# Antibody Fv mutations against a Bdellovibrio toxin

The binder covers a mostly β-strand surface of a Bdellovibrio toxin, where exposed hydrophobic side chains and backbone lie beside charged loops and the end of a helix. All structures are predicted, and every effect on binding is a computer's judgment of the modelled interface, with nothing measured.

Target sequence: MKRINADKNRKIQRERGHSIEEVVTEGVLLDVRANPKYPKQFVEIYFFKDYVWAVVTAEDPERYITMYKSRKLKKEYGL

Starting Fv: VH: QVQLQQPGTDLVKPGASVKLSCKASGYTFTSYNMHWVKQRPGQGLEWIGNIHFVLGTTNQNEKFKNKATLTVDKSSSTAYMHLSSLTSEDSAVYYCAILDYLSLYWGQGTTLTVSS VL: DIVMTQSQKFMSTSVGDRVSVTCKASQNKEVTVAWYQQKPGQSPKALIYSFDSRHSGVPDRFTGSGSGTDFTLTISDVQSEDLTEYFCEQQYGTIRTFGGGTKLEIK

Computed backbone of the complex, before any changes:
Amino acid sequence: MKRINADKNRKIQRERGHSIEEVVTEGVLLDVRANPKYPKQFVEIYFFKDYVWAVVTAEDPERYITMYKSRKLKKEYGL
Amino acid sequence: QVQLQQPGTDLVKPGASVKLSCKASGYTFTSYNMHWVKQRPGQGLEWIGNIHFVLGTTNQNEKFKNKATLTVDKSSSTAYMHLSSLTSEDSAVYYCAILDYLSLYWGQGTTLTVSS
Amino acid sequence: DIVMTQSQKFMSTSVGDRVSVTCKASQNKEVTVAWYQQKPGQSPKALIYSFDSRHSGVPDRFTGSGSGTDFTLTISDVQSEDLTEYFCEQQYGTIRTFGGGTKLEIK
């Protein structure tokens, strides 16, 4: 599993109700895309608990940066 | 590690239909989309579409919407592509492929020959 | 739809040379670009993902580069096994398209 800042992960869990670890281990991976703003960052797209989640990742070092729910992506993948 | 198994060849007559298979084994949760790609001799690669093994949702190249129908059988981890109303234009190698991060990992392909 | 064009269908080179295979996108969209090698009678094998990231086990003589609409696969110190065909690929949203391919041949 990629690394994540512990304080960021706790903030995400508190504010969004789920951790990145939960989503990436228990979610259904739909796709992976380049991040439009940051070419060395990528977006892993998951379906989890009836939402579509965008999990932002990076390389060098491999890490999770953040995640968010997206109604736009949910519609795009026909969910 | 993932393995994709496709039959090596299939020979069919014009006007018939065929159902091509791709069995995945060693598959992980990192990606469940099965992609299909056509390659005619001396020509490039054409993405046909994909299907999600778990959800059954599809995305297809508009060019192939009336030619190819994608299905999956979750219990056997097998994806299928049904090609209808075959012509010589459909003679090609058909690959299945899965996403390995941001690029495709390919099966060995099925050579389909449409000949009278 | 985004068309990926590899304008050079054939390129002549020699073992030990540096060669660059080019790929041009028809639109400046935020796409993901990958590169594949295909040897005769084999399926494509991924070399590069996300413009310039090398897959594990791919020799470091393969380098991806480019931005906007212009993308390049550079092979330094060409080996005899590199004299084969290369395809670029892009993804925009859920759609994927491929370049027409470039065959490297011995000079």

Heavy and light chain residues carry the prefixes H: and L:, and target residues have none. Numbering is sequential along each chain. Each mutant is made from, and compared with, the reference, meaning the best design so far.

Mutant 1 is H:N33W + L:E30L. H:Asn33 in CDR-H1 hydrogen bonds to the Leu30 backbone, and L:Glu30 in CDR-L1 rests against Pro36. The mutant ranks far lower and cannot be placed reliably on the target. Tryptophan may be too bulky to preserve the backbone bond, though the leucine could also contribute.

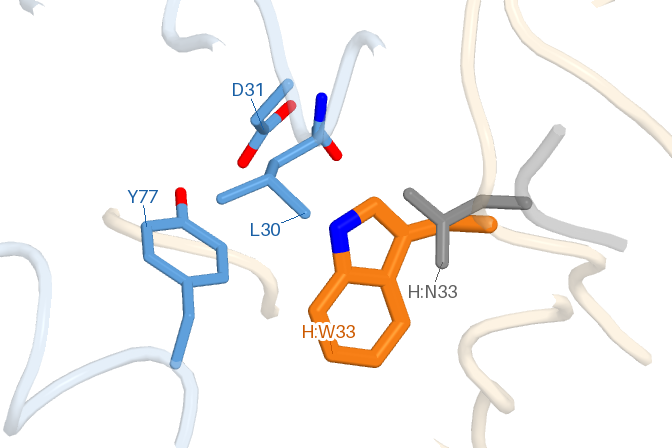
H:N33W near Leu30, Asp31 and Tyr77, overlaid on the earlier pose, with the old side chain gray, the new one orange and target residues blue. The close-ups each come from a single predicted structure, whose polar contacts are dashed; the discussion ignores those that don't recur across predictions.

Mutant 2 is H:Y32W + H:L55Y. H:Tyr32 grazes Leu29, while H:Leu55 in CDR-H2 packs against Leu79. The pair underperforms in silico. Its binding mode is uncertain, but both side chains grow, so crowding is plausible.

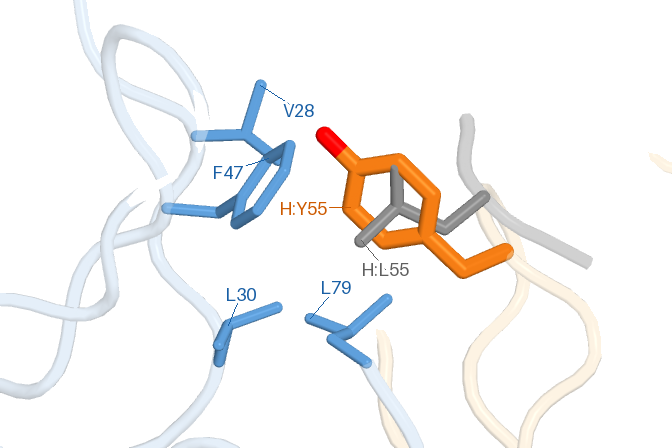
H:L55Y with Val28, Leu30, Phe47 and Leu79.

Mutant 3 is H:L102F + L:T32Y. H:Leu102 in CDR-H3 sits against Val32, Arg33 and Phe42, and L:Thr32 just reaches Ala34. The combination is predicted to be harmful. No dependable pose emerges, perhaps because this stretch of strand has no room for two more rings.

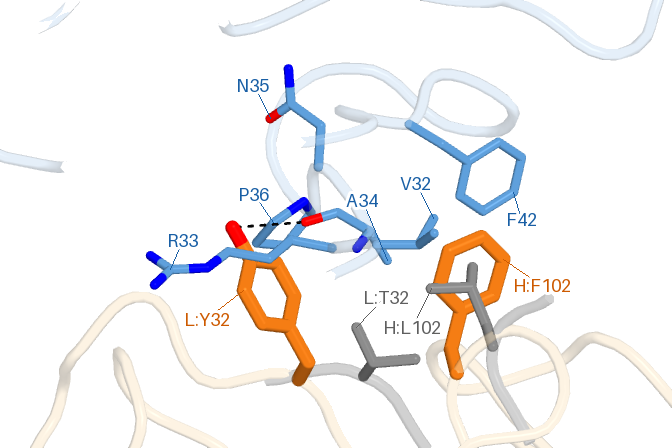
H:L102F and L:T32Y beside Val32, Arg33, Ala34 and Phe42.

Mutant 4 is H:L99T + H:Y101F + H:L102D, all in CDR-H3. H:Leu99 contacts Val32, H:Tyr101 contacts Phe42, and H:Leu102 touches both and Arg33. This mutant underperforms badly in silico, with no settled pose. Burying aspartate against hydrophobic residues is probably costly, but the other two mutations may share the blame.

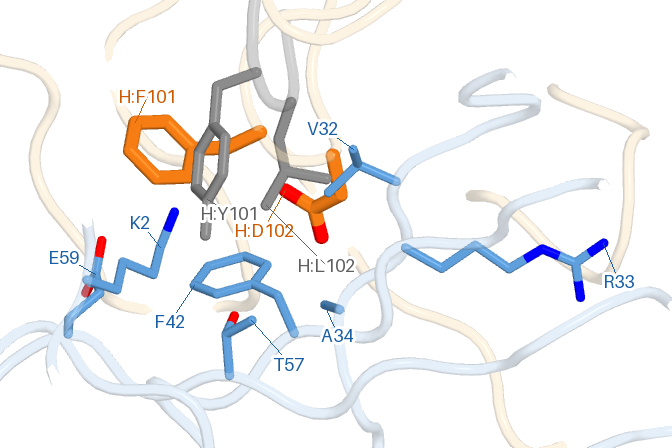
H:L102D and H:Y101F near Val32, Arg33, Phe42 and Thr57.

Mutant 5 is H:Y32H + H:T57R. H:Tyr32 lies at the edge of Leu29, and H:Thr57 in CDR-H2 brushes Tyr77 and Leu79. The result ranks lower. The model cannot position it with confidence; a long, charged arginine may suit these hydrophobic neighbours poorly.

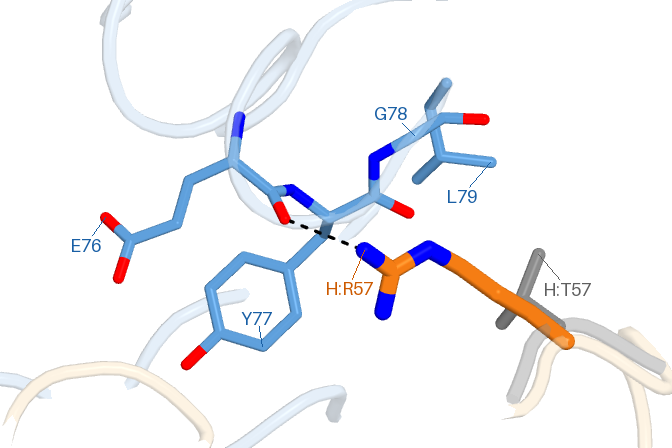
H:T57R beside Glu76, Tyr77 and Leu79.

Mutant 6 is H:V54N, at a CDR-H2 residue that packs against Val28. It underperforms in silico and leaves the pose uncertain. Asparagine is close to valine in size, which suggests that the contact needs a nonpolar side chain.

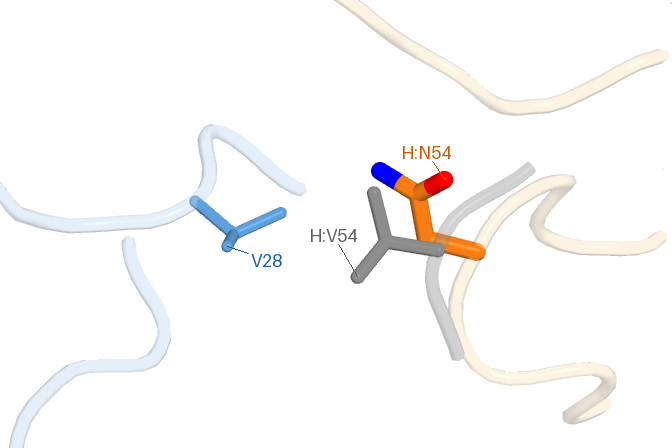
H:V54N next to Val28.

Mutant 7 is H:L102M + L:T94K. H:Leu102 covers Val32, Arg33 and Phe42, and L:Thr94 in CDR-L3 leans on Tyr77. Together the mutations are predicted to be harmful. No reliable complex is available to explain this, although both replace a branched side chain with a longer, more flexible one.

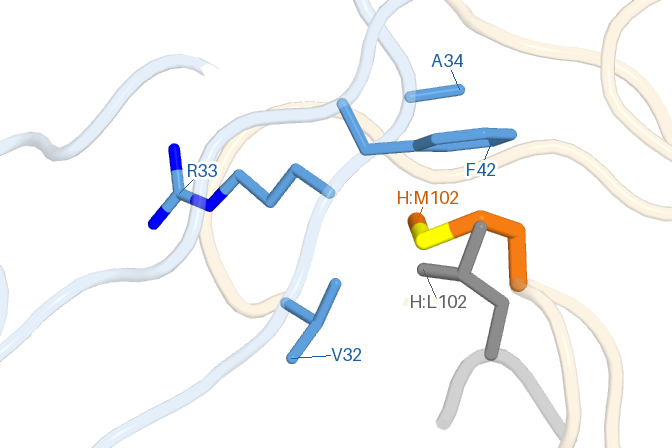
H:L102M with Val32, Arg33, Ala34 and Phe42.

Mutant 8 is H:T57V, at the threonine that lightly touches Tyr77 and Leu79. It outperforms the reference in silico and replaces it. H:Val57 now packs against Leu79. Exchanging a hydroxyl for a methyl keeps the shape and probably gives the leucine a better hydrophobic partner.

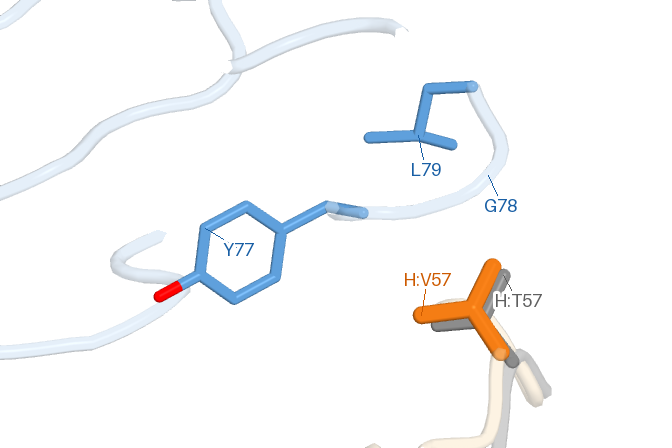
H:T57V beside Tyr77, Gly78 and Leu79.

Mutant 9 is H:N59Y + L:Q91Y. H:Asn59 in CDR-H2 skims Glu76 and Tyr77, while L:Gln91 in CDR-L3 skims Asp31, Val32 and Arg33. The mutant ranks lower, without a trustworthy pose. Light contact need not mean there is space for a tyrosine.

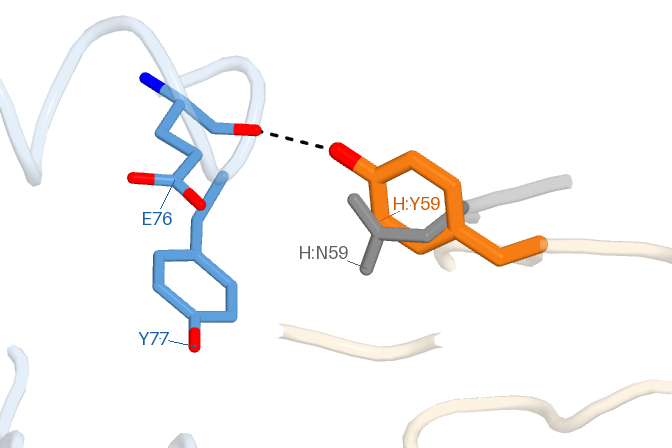
H:N59Y near Glu76 and Tyr77.

Mutant 10 is H:L102T + L:F51M. H:Leu102 packs against Val32, Arg33 and Phe42, and L:Phe51 in CDR-L2 only grazes Pro39. The pair is predicted to be helpful and is carried forward. H:Thr102 keeps the Val32 and Arg33 contacts, and L:Met51 packs against Ala34. Elsewhere, L:Thr32 hydrogen bonds to the Ala34 backbone, H:His52 reaches Val28 and H:Leu99 reaches Asp31. Less bulk at either site may let the Fv settle closer.

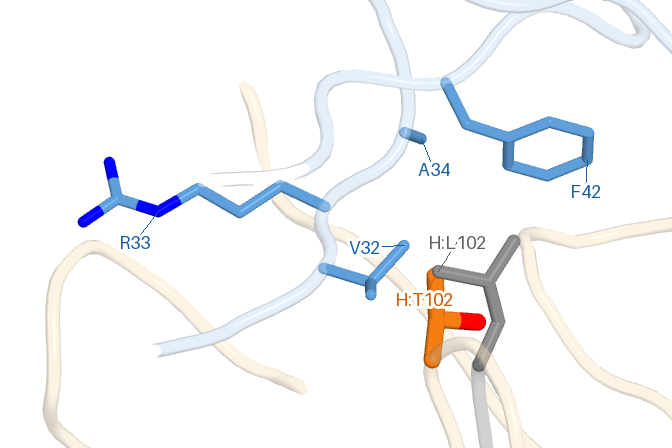
H:L102T with Val32, Arg33, Ala34 and Phe42.

Mutant 11 is H:Y101Q + L:S50L. H:Tyr101 lies against Val32 and Phe42, and L:Ser50 in CDR-L2 also contacts Phe42. The ranking falls steeply, and the pose becomes unreliable. Either removing the ring or enlarging the serine could spoil the fit around Phe42.

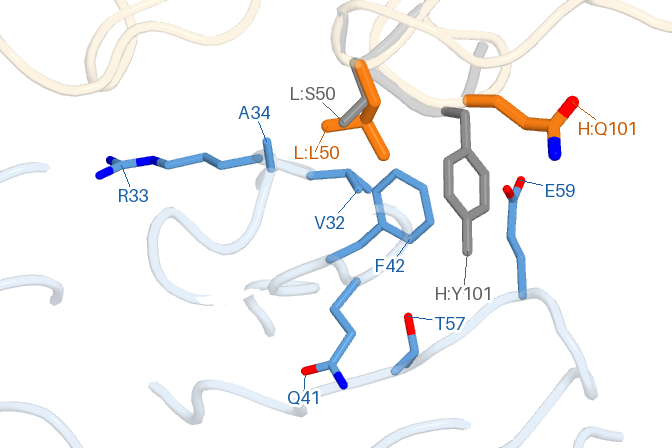
H:Y101Q and L:S50L near Val32, Phe42 and Glu59, overlaid on the earlier pose.

Mutant 12 is L:Y92H, at a CDR-L3 position with no lasting target contact. It is predicted to be harmless, ranking about level, and the reference stays. The histidine likewise makes no stable contact, which fits the outcome, although H:His52 loses its packing against Val28.

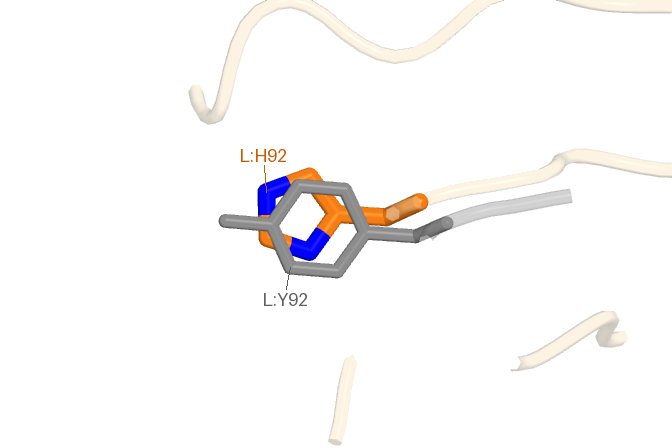
L:Y92H, with no target residue close enough to draw.

Mutant 13 is L:Y49G. This framework tyrosine packs against Phe42 and Glu59 and hydrogen bonds to the latter. The mutation is predicted to be very harmful, and no convincing pose remains. Glycine can reach neither partner and may also loosen the backbone leading into CDR-L2.

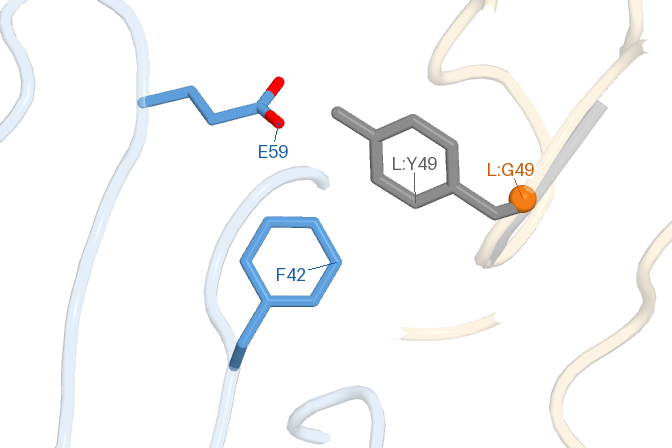
L:Y49G beside Phe42 and Glu59.

Mutant 14 is H:L99Q + L:E30D + L:Y92H. H:Leu99 contacts Asp31 and Val32, L:Glu30 contacts Pro36, and L:Tyr92 has no regular partner. The mutant ranks higher and becomes the reference. H:Gln99 hydrogen bonds to Asp31, L:Asp30 stays on Pro36, and L:His92 remains unengaged. H:Tyr101 gains packing and a hydrogen bond with Glu44, and H:Leu55 moves from Leu79 to Leu30, while the H:His52–Val28 and L:Tyr49–Glu59 packing contacts lapse. Giving Asp31 a polar partner is a likely benefit, though glutamine is not tested alone.

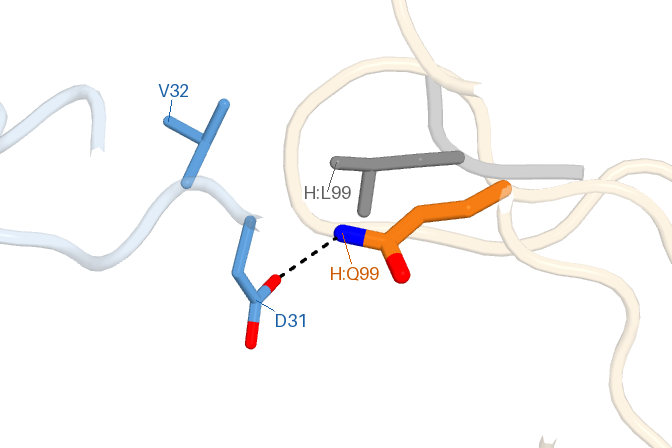
H:L99Q next to Asp31 and Val32.

Mutant 15 is H:T30I + H:Q99D + L:D52H. H:Thr30 brushes Leu29, H:Gln99 bonds to Asp31, and L:Asp52 in CDR-L2 forms a salt bridge with Lys40. The set underperforms by a wide margin in silico. H:Ile30 finds no stable partner, H:Asp99 puts a negative charge beside Asp31, and L:His52 merely grazes Pro39. H:Val57 and H:Thr102 lose their packing too. Repulsion and the missing salt bridge probably both contribute.

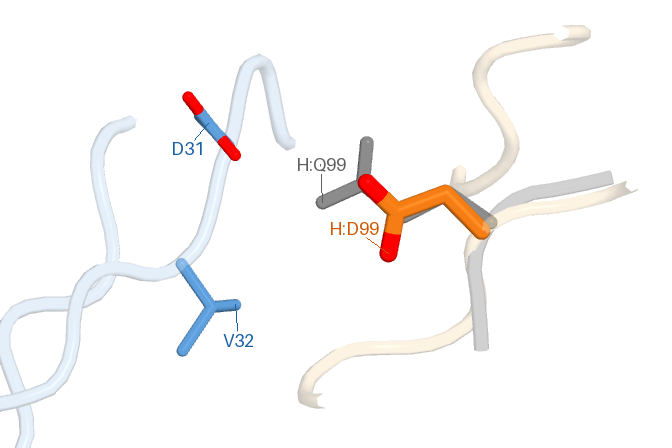
H:Q99D next to Asp31 and Val32.

Mutant 16 is H:T58I + L:S53R. H:Thr58 makes no consistent contact, and L:Ser53 in CDR-L2 only just reaches Lys40 and Glu59. The pair outperforms the reference in silico and is kept. L:Arg53 packs against Glu59 and forms salt bridges with it and Glu62, while H:Ile58 stays unengaged. L:Gln91 gains a hydrogen bond to the Val32 backbone. Charge pairing probably outweighs the loss of the L:Tyr49–Glu59 bond and of packing against Arg33 and Ala34.

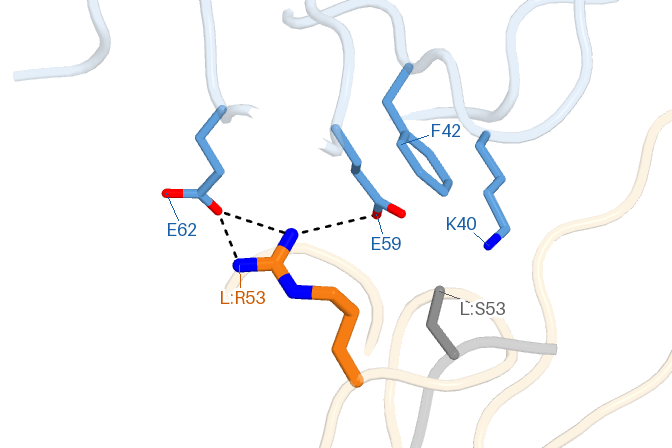
L:S53R among Lys40, Phe42, Glu59 and Glu62.

Mutant 17 is H:S103L + L:Y49K. Neither H:Ser103 in CDR-H3 nor, by now, L:Tyr49 holds a steady target contact. The mutant ranks higher, and both mutations are retained. L:Lys49 packs against Phe42 and forms a salt bridge with Glu59, while H:Leu103 has no regular partner. H:Thr102 regains Arg33, and L:Thr32 packs against Ala34 and Pro36. Lysine is the likelier contributor because, unlike glycine, it offers a hydrocarbon stem to the ring and a charge to the acid.

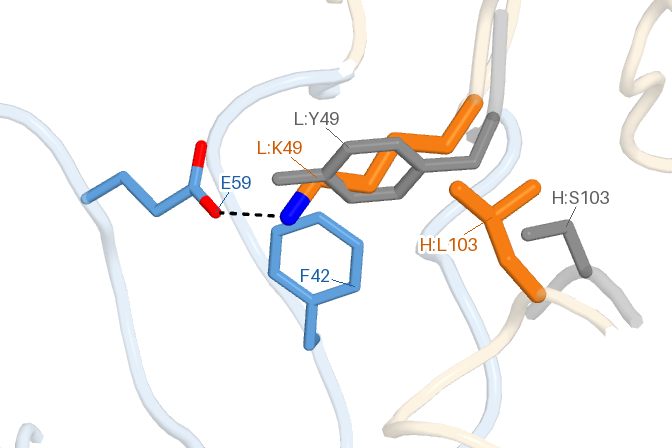
L:Y49K and H:S103L with Phe42 and Glu59, the old binder overlaid on the new pose.

Mutant 18 is H:H52M + L:D30M. H:His52 in CDR-H2 hydrogen bonds to the Leu29 backbone and packs against Leu30, and L:Asp30 rests on Pro36. In silico, the mutant underperforms severely. The pose shifts, with H:Met52 touching Leu30, Asp31 and Tyr77, and L:Met30 touching Pro36 and Pro39. L:Ser50 gains hydrogen bonds and H:Leu55 trades Val28 for Leu79, while H:Thr102 leaves Arg33 and L:Thr32 leaves Pro36. The new contacts apparently cannot replace the histidine's backbone bond, which may hold the binder in register.

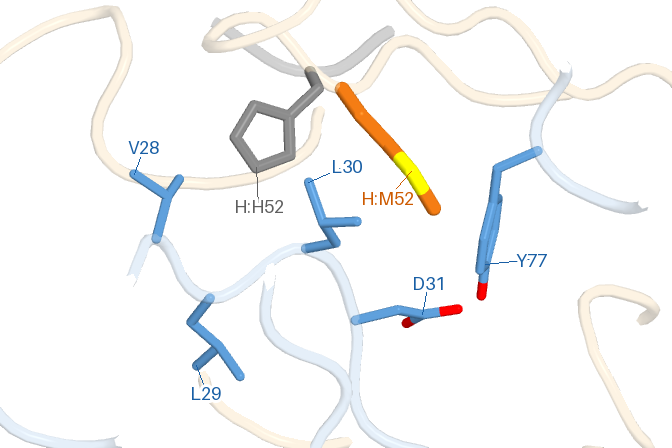
H:H52M near Leu29, Leu30, Asp31 and Tyr77.

The best design overall is mutant 17, which ranks far higher than the start and has a confidently predicted interface. It carries H:T57V + H:T58I + H:L99Q + H:L102T + H:S103L + L:E30D + L:Y49K + L:F51M + L:S53R + L:Y92H.

Final Fv: VH: QVQLQQPGTDLVKPGASVKLSCKASGYTFTSYNMHWVKQRPGQGLEWIGNIHFVLGVINQNEKFKNKATLTVDKSSSTAYMHLSSLTSEDSAVYYCAIQDYTLLYWGQGTTLTVSS VL: DIVMTQSQKFMSTSVGDRVSVTCKASQNKDVTVAWYQQKPGQSPKALIKSMDRRHSGVPDRFTGSGSGTDFTLTISDVQSEDLTEYFCEQQHGTIRTFGGGTKLEIK

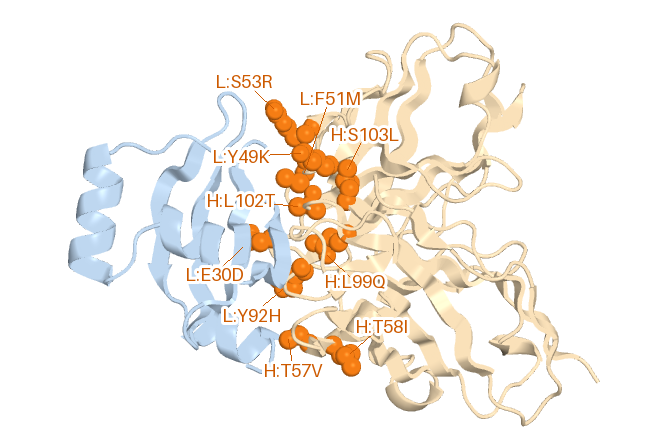
The final complex, with the target pale blue, the binder pale orange and side chains that differ from the start shown as orange spheres.

The predictions favor a binder that reads the exposed strand through hydrogen bonds. H:His52, H:Asn33 and L:Gln91 engage the backbone of Leu29, Leu30 and Val32, respectively, and neutral H:Gln99 pairs with Asp31. Next to these, aliphatic H:Val54, H:Leu55 and H:Val57 cover the patch formed by Val28, Leu30, Phe47, Tyr77 and Leu79. Around Val32 and Phe42, the preferred arrangement is compact H:Thr102 and L:Ser50 with aromatic H:Tyr101, which also bonds to Glu44 and Thr57. The acidic loop appears to want long, positive side chains: L:Lys49 pairs with Glu59, and L:Arg53 ends up pairing with Glu59 and Asp60, despite lying near Lys40.

The predictions argue against an acid facing Asp31, a polar residue on Val28, glycine at L:49, loss of the backbone bonds and extra aromatic bulk along the strand. Most of this evidence comes from combined mutations, so the single mutations at H:54, H:57 and L:49 give the firmest guidance.